# Reading a minibinder interface on an OmpH family protein

The target is a bacterial outer membrane protein of the OmpH family. Its binding site is an extended, mostly helical surface that mixes nonpolar side chains with charged and polar ones. All structures and binding outcomes here are computed predictions, and none comes from an assay.

Target sequence: MKLRLIIVAMVFSFLTQAAEGGFKLGFVDLQKTLQGVEAGKTAKSTLEKEVTAKRTGLEKQQQQLQKEAEEFEKKSGLMNEAAKTQKQQELQKKFAELQKTAAESQMELQKRERELTKPIIDEIRSVVEALGREKGMTLVLEKNEGAVLYAQSGEDLTEAVIERFNTRSKSKKK

Starting binder, 65 residues: QDSEDIRFDTEAMREFQEFLAEALIKIAVLLMKINKKNGGDGGGNSEKLEALLMAALALLRRRRQ

A model of the two together, with the target as the first chain:
């Protein structure tokens, strides 16, 4: 009787482990991963410097135009009609130039952000695939509150992805 | 599509967008005031300035909530 019970317990233990190994779900917070990896921190710092430089240039342009418009408003009563019309058209042209520069700067910064993030996101995806294979994951999902309303279980891989990413980055530099 | 227009959530980028809206509003308001006082060229430029002003104000309202 005791030997049969021990054998049944061993068989049950193996069956339990096999059933649990049949489907494994992982989660990754890509936003947190991007900001947590060393390459992501460097890219963020680079982007912040470029944003500040663009802002400084546009601030100077805006302040100069504001000053010119305010001076014209104060002094226009002393000007003849031809001079007022010419100055008014000049201010409108400078405003159109400011709008164009602002729009171009916003587009350039958005493009630059994508250029800085794309290679990092591509490597993050590669790391996620490698970790998923190592851990026997069936599926790894981006952690997104709106897309997944319920999961009974799942492993959060975010910190492991960050660590592996940083390790790979050091090895590739060799 | 990569649902992965993942962005750096940087305060510098948010502040830049607020700066743009505020800067353009300030100048647009001054030019509209000047146009009214001096009998501007035509309604076309005033309509563009008003549309820009309304769009920038809407953006700023969303950010302050």
């Amino acid at each position: 009787m005791k030997l049969r019970l021990i054998i049944v317990a061993m068989v049950f233990s193996f069956l339990t482990q096999a059933a649990e190994g049949g489907f494994k779900l992982g989660f990754v917070d890509l936003q947190k991963t991007l900001q947590g990896v060393e390459a992501g921190k460097t890219a963020k710092s680079t982007l912040e410097k470029e944003v500040t430089a663009k802002r400084t240039g546009l601030e100077k342009q805006q302040q100069q135009l504001q000053k010119e418009a305010e001076e014209f408003e104060k002094k226009s009563g002393l000007m003849n009609e031809a001079a007022k019309t010419q100055k008014q058209q000049e201010l409108q042209k400078k405003f159109a130039e400011l709008q164009k520069t602002a729009a171009e700067s916003q587009m350039e910064l958005q493009k630059r952000e994508r250029e800085l993030t794309k290679p990092i996101i591509d490597e993050i995806r590669s790391v996620v695939e490698a970790l998923g294979r190592e851990k026997g994951m069936t599926l790894v999902l981006e952690k997104n509150e709106g897309a997944v309303l319920y999961a009974q279980s799942g492993e959060d891989l975010t910190e492991a992805v960050i660590e592996r990413f940083n390790t790979r980055s050091k090895s590739k530099k060799k | 599509q990569d649902s992965e227009d993942i962005r750096f959530d940087t305060e510098a980028m948010r502040e830049f967008q607020e700066f743009l809206a505020e800067a353009l509003i300030k100048i647009a308001v001054l030019l509209m005031k000047i146009n009214k006082k001096n009998g501007g060229d035509g309604g076309g430029n005033s309509e563009k300035l008003e549309a820009l002003l309304m769009a920038a104000l809407a953006l700023l309202r969303r950010r302050r909530q």

The binder's N-terminal loop lies near target L34, K44 and E113. Helix 1 runs past target L58, Q62 and F95 toward F72 and Q88, while helix 2 reaches target Q92 and F95. Each mutant is made from the working design, the best so far, and compared with it. Mutations always refer to binder residues.

## The loop and the helical face

Binder R7, in the loop, forms a salt bridge with target E113 and a backbone hydrogen bond to Q31. Binder N45, in helix 2, hydrogen-bonds to target Q92. Is the R7K, N45L mutant a stronger binder than the working design?

Prediction: No, it is equivalent, and the working design stands. K7 keeps the backbone bond and still touches target E113 without the salt bridge, while L45 has no lasting contact. Neither lost polar link seems essential.

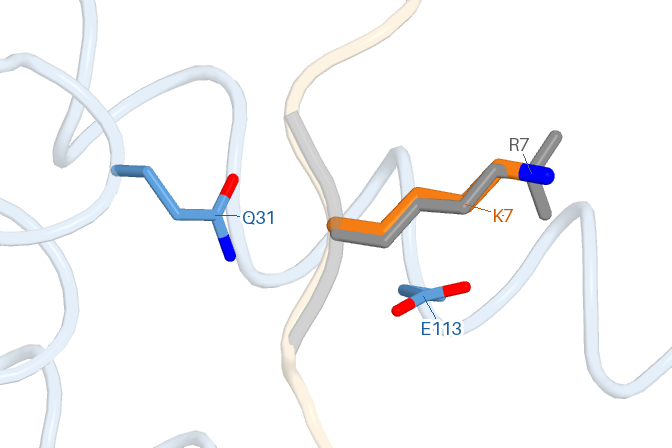
R7K near target Q31 and E113, with the old side chain gray, the new one orange and target residues blue, as in all the close-ups. These views use one predicted model apiece and draw its polar contacts as dashes; the text follows the consensus of the predictions, so the two can differ.

In helix 1, binder L20 rests against target A102 and Q106, and binder A28 against F95. Do L20N and A28G undermine what the working design does well?

Prediction: No, the mutant keeps pace but is not adopted. N20 stays by target A102 and hydrogen-bonds to Q62, while G28 only grazes F95. The new bond may offset the lost nonpolar contact.

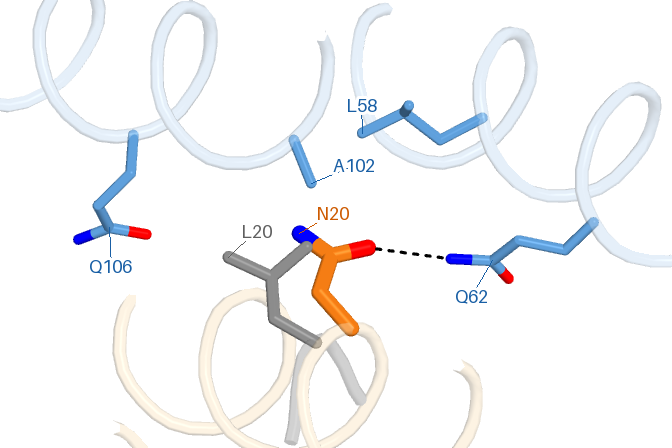
L20N with target L58, Q62, A102 and Q106.

Binder E4, in the loop, just brushes target R125. Binder F16, in helix 1, nestles among target V51, K54, R55, L58 and L109. Is the E4R, F16K mutant a poorer binder?

Prediction: Yes, far poorer, and it is dropped. R4 makes no lasting contact. K16 hydrogen-bonds to target Q106 but loses K54 and L58. Placing a positive charge in a largely nonpolar patch beside target R55 is the likely cost, although the mutations are not tested apart.

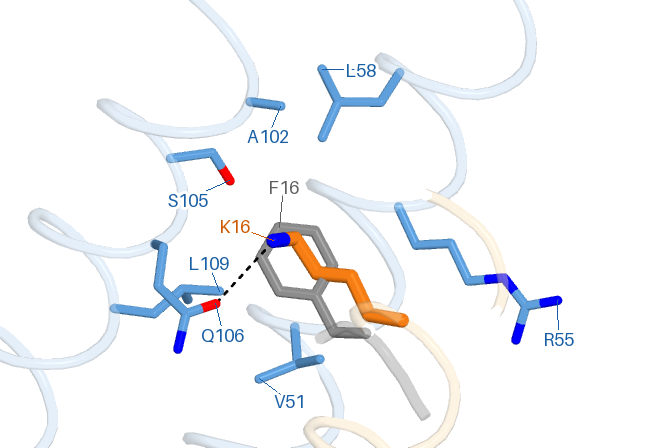
F16K amid target V51, R55, L58, Q106 and L109.

Binder D2 and D41 sit in loops, and neither holds a contact with the target. Do D2E and D41T help or hurt?

Prediction: Neither, so the working design is unchanged. The new side chains also stay clear of the target, which probably explains the tie.

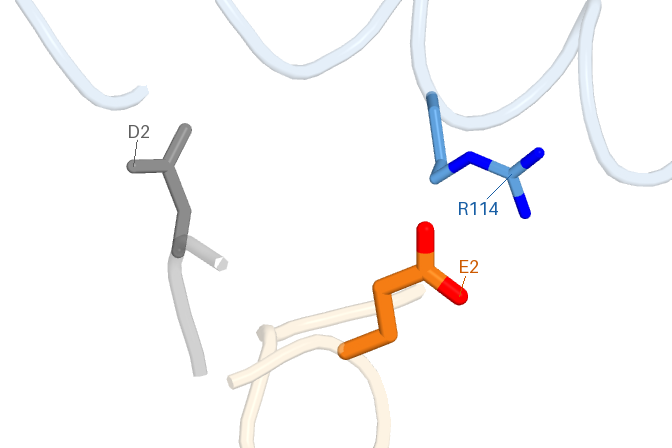
D2E and target R114, with the old binder overlaid on the new pose.

## Around target L34 and F95

Binder F8, in the loop, touches target L34, G40, A43, K44 and T117, and its backbone bonds to E113. Binder L24, in helix 1, meets target F95, L98 and Q99. Is the F8L, L24F mutant a stronger binder?

Prediction: Yes, stronger, and it becomes the working design. L8 keeps the backbone bond, gives up target T117 and reaches L47 and L116. F24 retains the old neighbors and adds target A102. A branched side chain may fit the loop's pocket better, and a ring may cover more of the helical patch, but the credit cannot be divided.

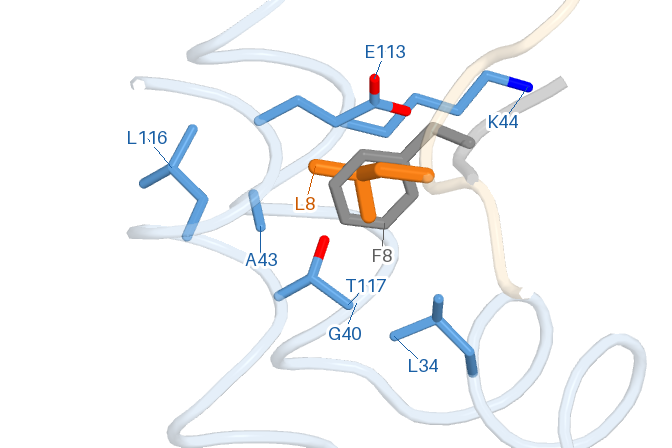
F8L with target L34, A43, K44, E113, L116 and T117.

In helix 1, binder A23 touches target Q62, and binder F24 spans F95, L98, Q99 and A102. Do A23I and F24I undermine the working design?

Prediction: No, the mutant keeps pace without replacing it. I23 still meets target Q62, while I24 keeps only F95 and Q99. A ring at position 24 thus appears optional, at least alongside a larger residue at 23.

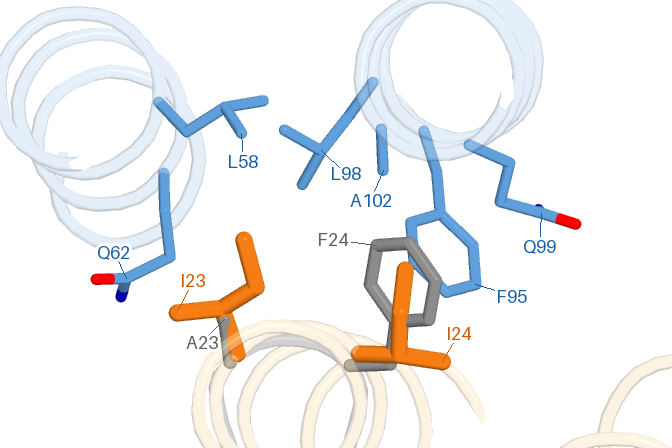
F24I and A23I near target Q62, F95, L98, Q99 and A102.

Binder L31, in helix 1, lies against target L91 and F95, while binder D41 is away from the interface. Is the L31W, D41N mutant a poorer binder?

Prediction: Yes, poorer, and it is set aside. N41 remains out of contact, and W31 meets target Q92 instead of the nonpolar pair. Binder F24 and A28 also lose target F95, suggesting that tryptophan's bulk disrupts the fit around that ring.

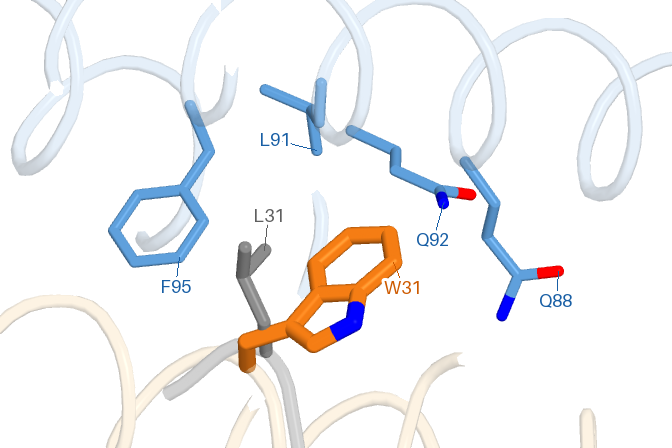
W31 from the L31W mutation, with target Q88, L91, Q92 and F95.

Binder I6, in the loop, touches target L30, Q31 and L34. Binder K33, in helix 1, forms a salt bridge with target E73. Do I6M and K33R help or hurt?

Prediction: Neither, and they are not kept. M6 trades target L34 for I121, and R33 preserves the salt bridge. Both mutations conserve the original chemistry, a plausible reason for the even result.

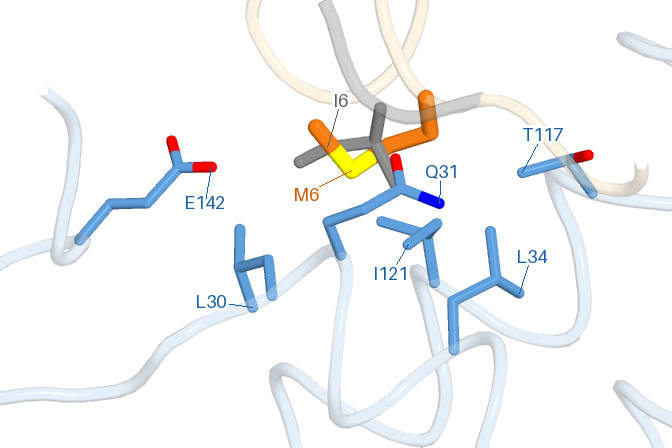
I6M beside target L30, Q31, L34 and I121.

## Around target F72 and Q88

Binder N38, at the end of helix 1, only skims target F72, S76, K84 and Q88. Binder L59, in helix 2, has no regular target partner. Is the N38V, L59F mutant a stronger binder?

Prediction: Yes, stronger, and both mutations enter the working design. V38 settles against target F72 and K84, and the backbone of binder G39 gains a hydrogen bond to Q88. Valine plausibly suits the aromatic ring and lysine's hydrocarbon stem. F59 stays off the target, though an indirect contribution is possible.

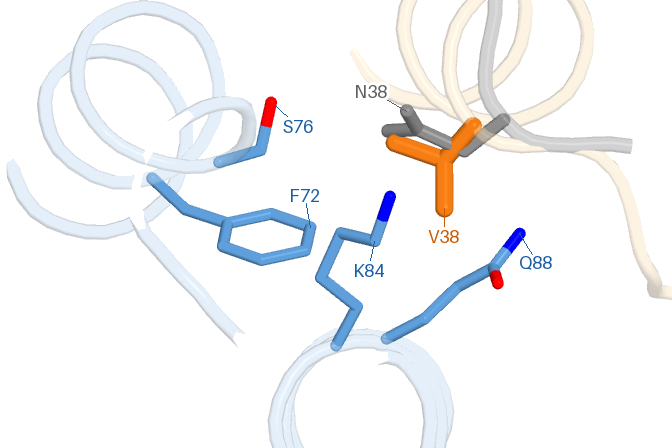
N38V among target F72, S76, K84 and Q88.

In helix 1, binder L30 contacts target Q66, A69 and E70, and binder N35 hydrogen-bonds to Q88 and Q92. Do L30F and N35F undermine the working design?

Prediction: Yes, severely, so both are discarded. F30 keeps the same neighbors, while F35 replaces the hydrogen bonds with contacts to target F72, Q88 and L91. Binder F24 loses target F95, and binder K37 swaps its bond to the E73 backbone for a salt bridge. The added rings may shift how the helix sits.

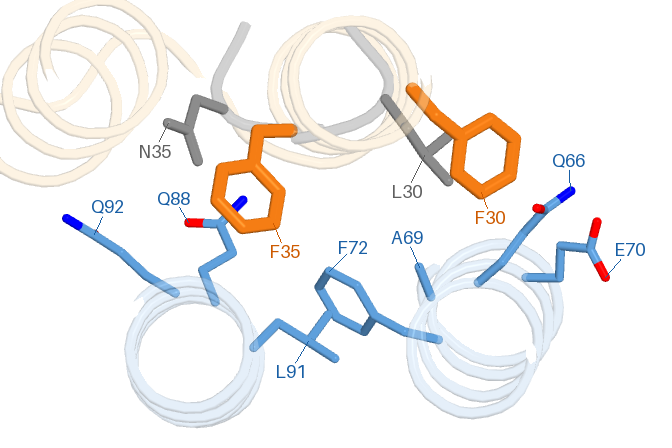
L30F and N35F with target Q66, A69, E70, F72, Q88, L91 and Q92.

Binder N35 bonds to target Q88 and Q92, whereas binder A55, in helix 2, is out of contact. Is the N35F, A55M mutant a poorer binder?

Prediction: Yes, poorer, and the working design stays. M55 does not engage the target. F35 touches target F72, Q88, L91 and Q92 but cannot supply asparagine's side-chain hydrogen bonds, making it the likelier cause.

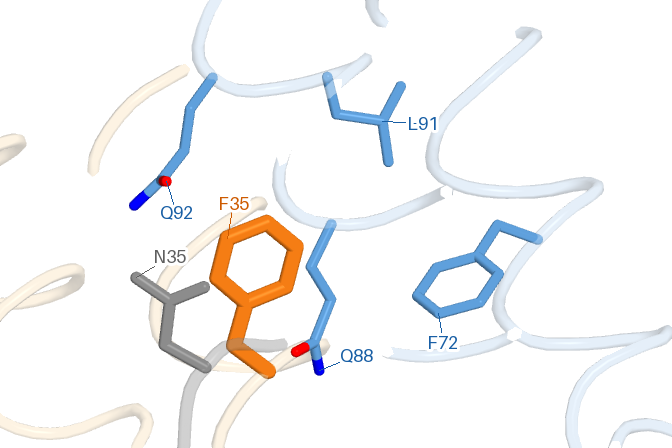
N35F near target F72, Q88, L91 and Q92.

Binder I27, in helix 1, sits among target Q62, L65, Q66 and F95, and binder N35 links to Q88 and Q92. Do I27T and N35F help or hurt?

Prediction: They hurt and are left behind. T27 hydrogen-bonds to target Q62 and keeps L65 and F95, but loses Q66. F35 again exchanges hydrogen bonds for packing. That alone might explain the decline, so threonine's own effect is unclear.

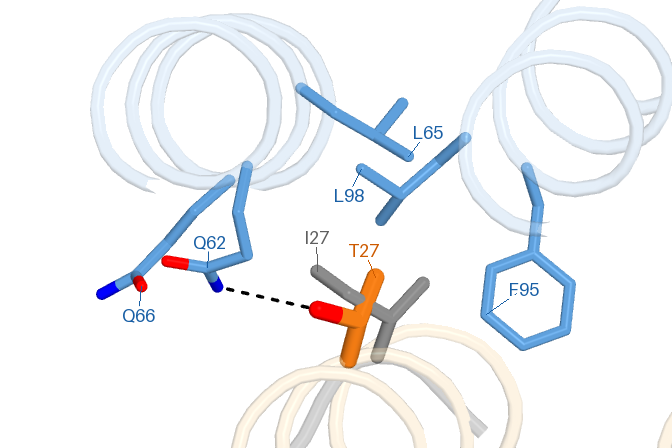
I27T with target Q62, L65, Q66, F95 and L98.

## The two ends of the interface

In the loop, binder I6 touches target L30, Q31, L34 and I121. Binder D9 meets target K44 and lies close to the like charge of E48. Is the I6N, D9V mutant a stronger binder?

Prediction: No, it is equivalent and is not carried forward. N6 retains only target I121. V9 removes the charge conflict, adds target L47 and makes a backbone bond to E113. A gain at position 9 may balance a loss at 6.

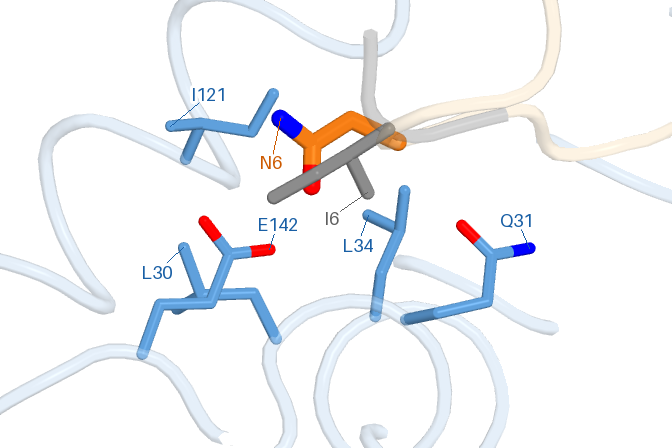
I6N near target L30, Q31, L34 and I121.

Binder N35 pairs with target Q88 and Q92, while binder K48, in helix 2, has no stable partner on the target. Do N35F and K48L undermine the working design?

Prediction: Yes, they undermine it and are not retained. L48 reaches target Q92, and F35 touches F72, Q88 and L91. However, the hydrogen bonds from binder positions 35, 37 and 39 disappear. Extra nonpolar contact apparently does not repay that loss.

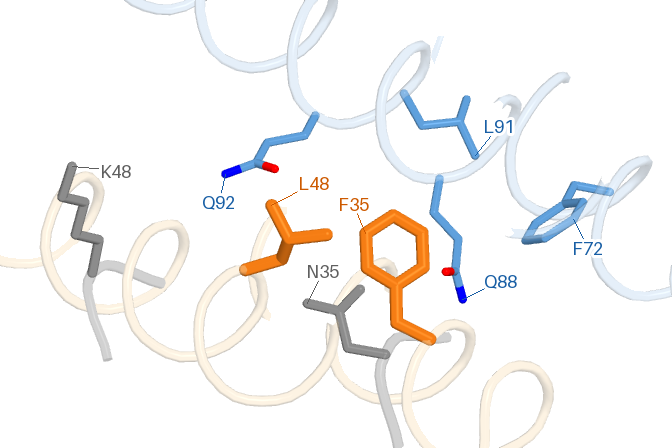
N35F and K48L with target F72, Q88, L91 and Q92.

Binder L30 lies along target Q66, A69 and E70, and binder N35 bonds to Q88 and Q92. Is the L30M, N35K mutant a poorer binder?

Prediction: Yes, poorer, so nothing changes. M30 loses target Q66, and K35 scarcely meets Q88. Lysine, like phenylalanine, fails to reproduce asparagine's bonds. This suggests that a short amide matters here, though position 35 is never changed alone.

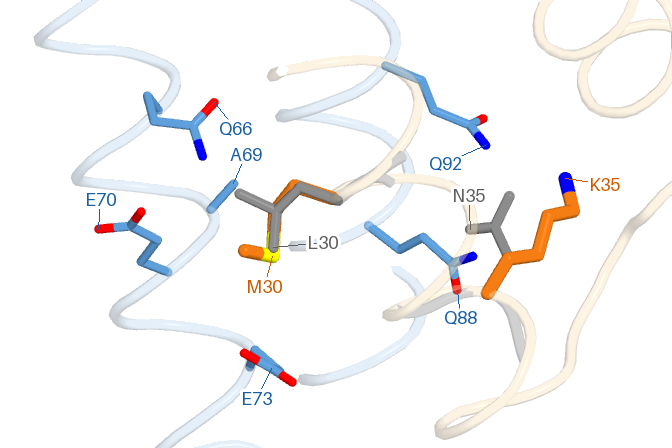
L30M and N35K with target Q66, A69, E70, Q88 and Q92.

Binder L8 fills the pocket lined by target L34, A43, L47 and L116, with a backbone bond to E113. Binder L31 touches target F95. Do L8E and L31V help or hurt?

Prediction: They hurt badly and are rejected. The binder shifts its pose, leaving E8 against target Q31, while V31 still meets F95. Binder R7 loses its links to target Q31 and E113. The nonpolar pocket, which accepts phenylalanine or leucine, probably excludes glutamate and so lets the loop slip.

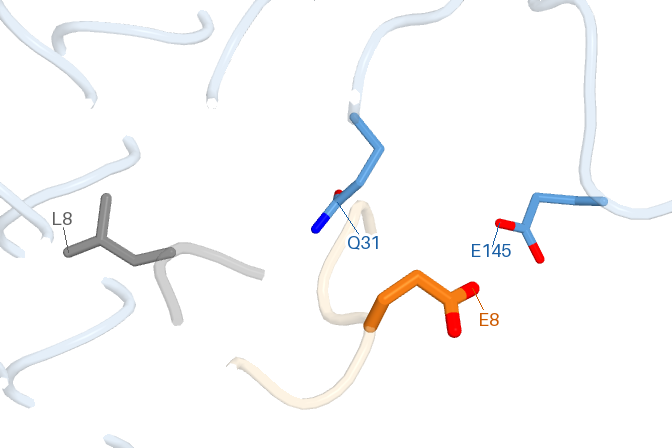
L8E near target Q31 and E145, with the old binder overlaid on the new pose.

## The complete interface

The best design carries F8L, L24F, N38V and L59F. It is predicted to bind better than the starting design, and its interface is modelled with confidence.

Final sequence: QDSEDIRLDTEAMREFQEFLAEAFIKIAVLLMKINKKVGGDGGGNSEKLEALLMAALAFLRRRRQ

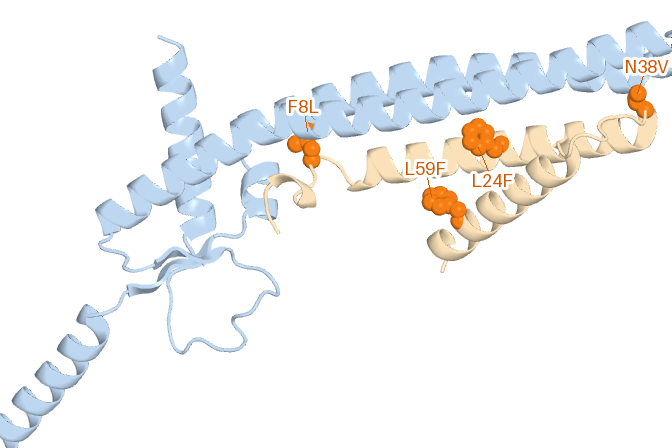
The final complex, with the target pale blue, the binder pale orange and side chains that differ from the start shown as orange spheres.

The predictions favor nonpolar anchors spread along the site: binder L8 in the pocket by target L34 and L47, F16 against V51, L58 and L109, and V38 beside F72 and K84. Around target F95, they favor leucine, isoleucine or phenylalanine at binder position 24, with I27 and L31 alongside. At position 35, they favor asparagine, which bonds to target Q88 and Q92. Binder positions 2, 6, 7, 20, 33, 41 and 45 appear more forgiving.

Because every mutation is tested with a partner, the cautions are inferences. The predictions argue against glutamate at binder position 8, lysine at 16, tryptophan at 31, and phenylalanine or lysine at 35, especially when phenylalanine at 35 is paired with another at 30.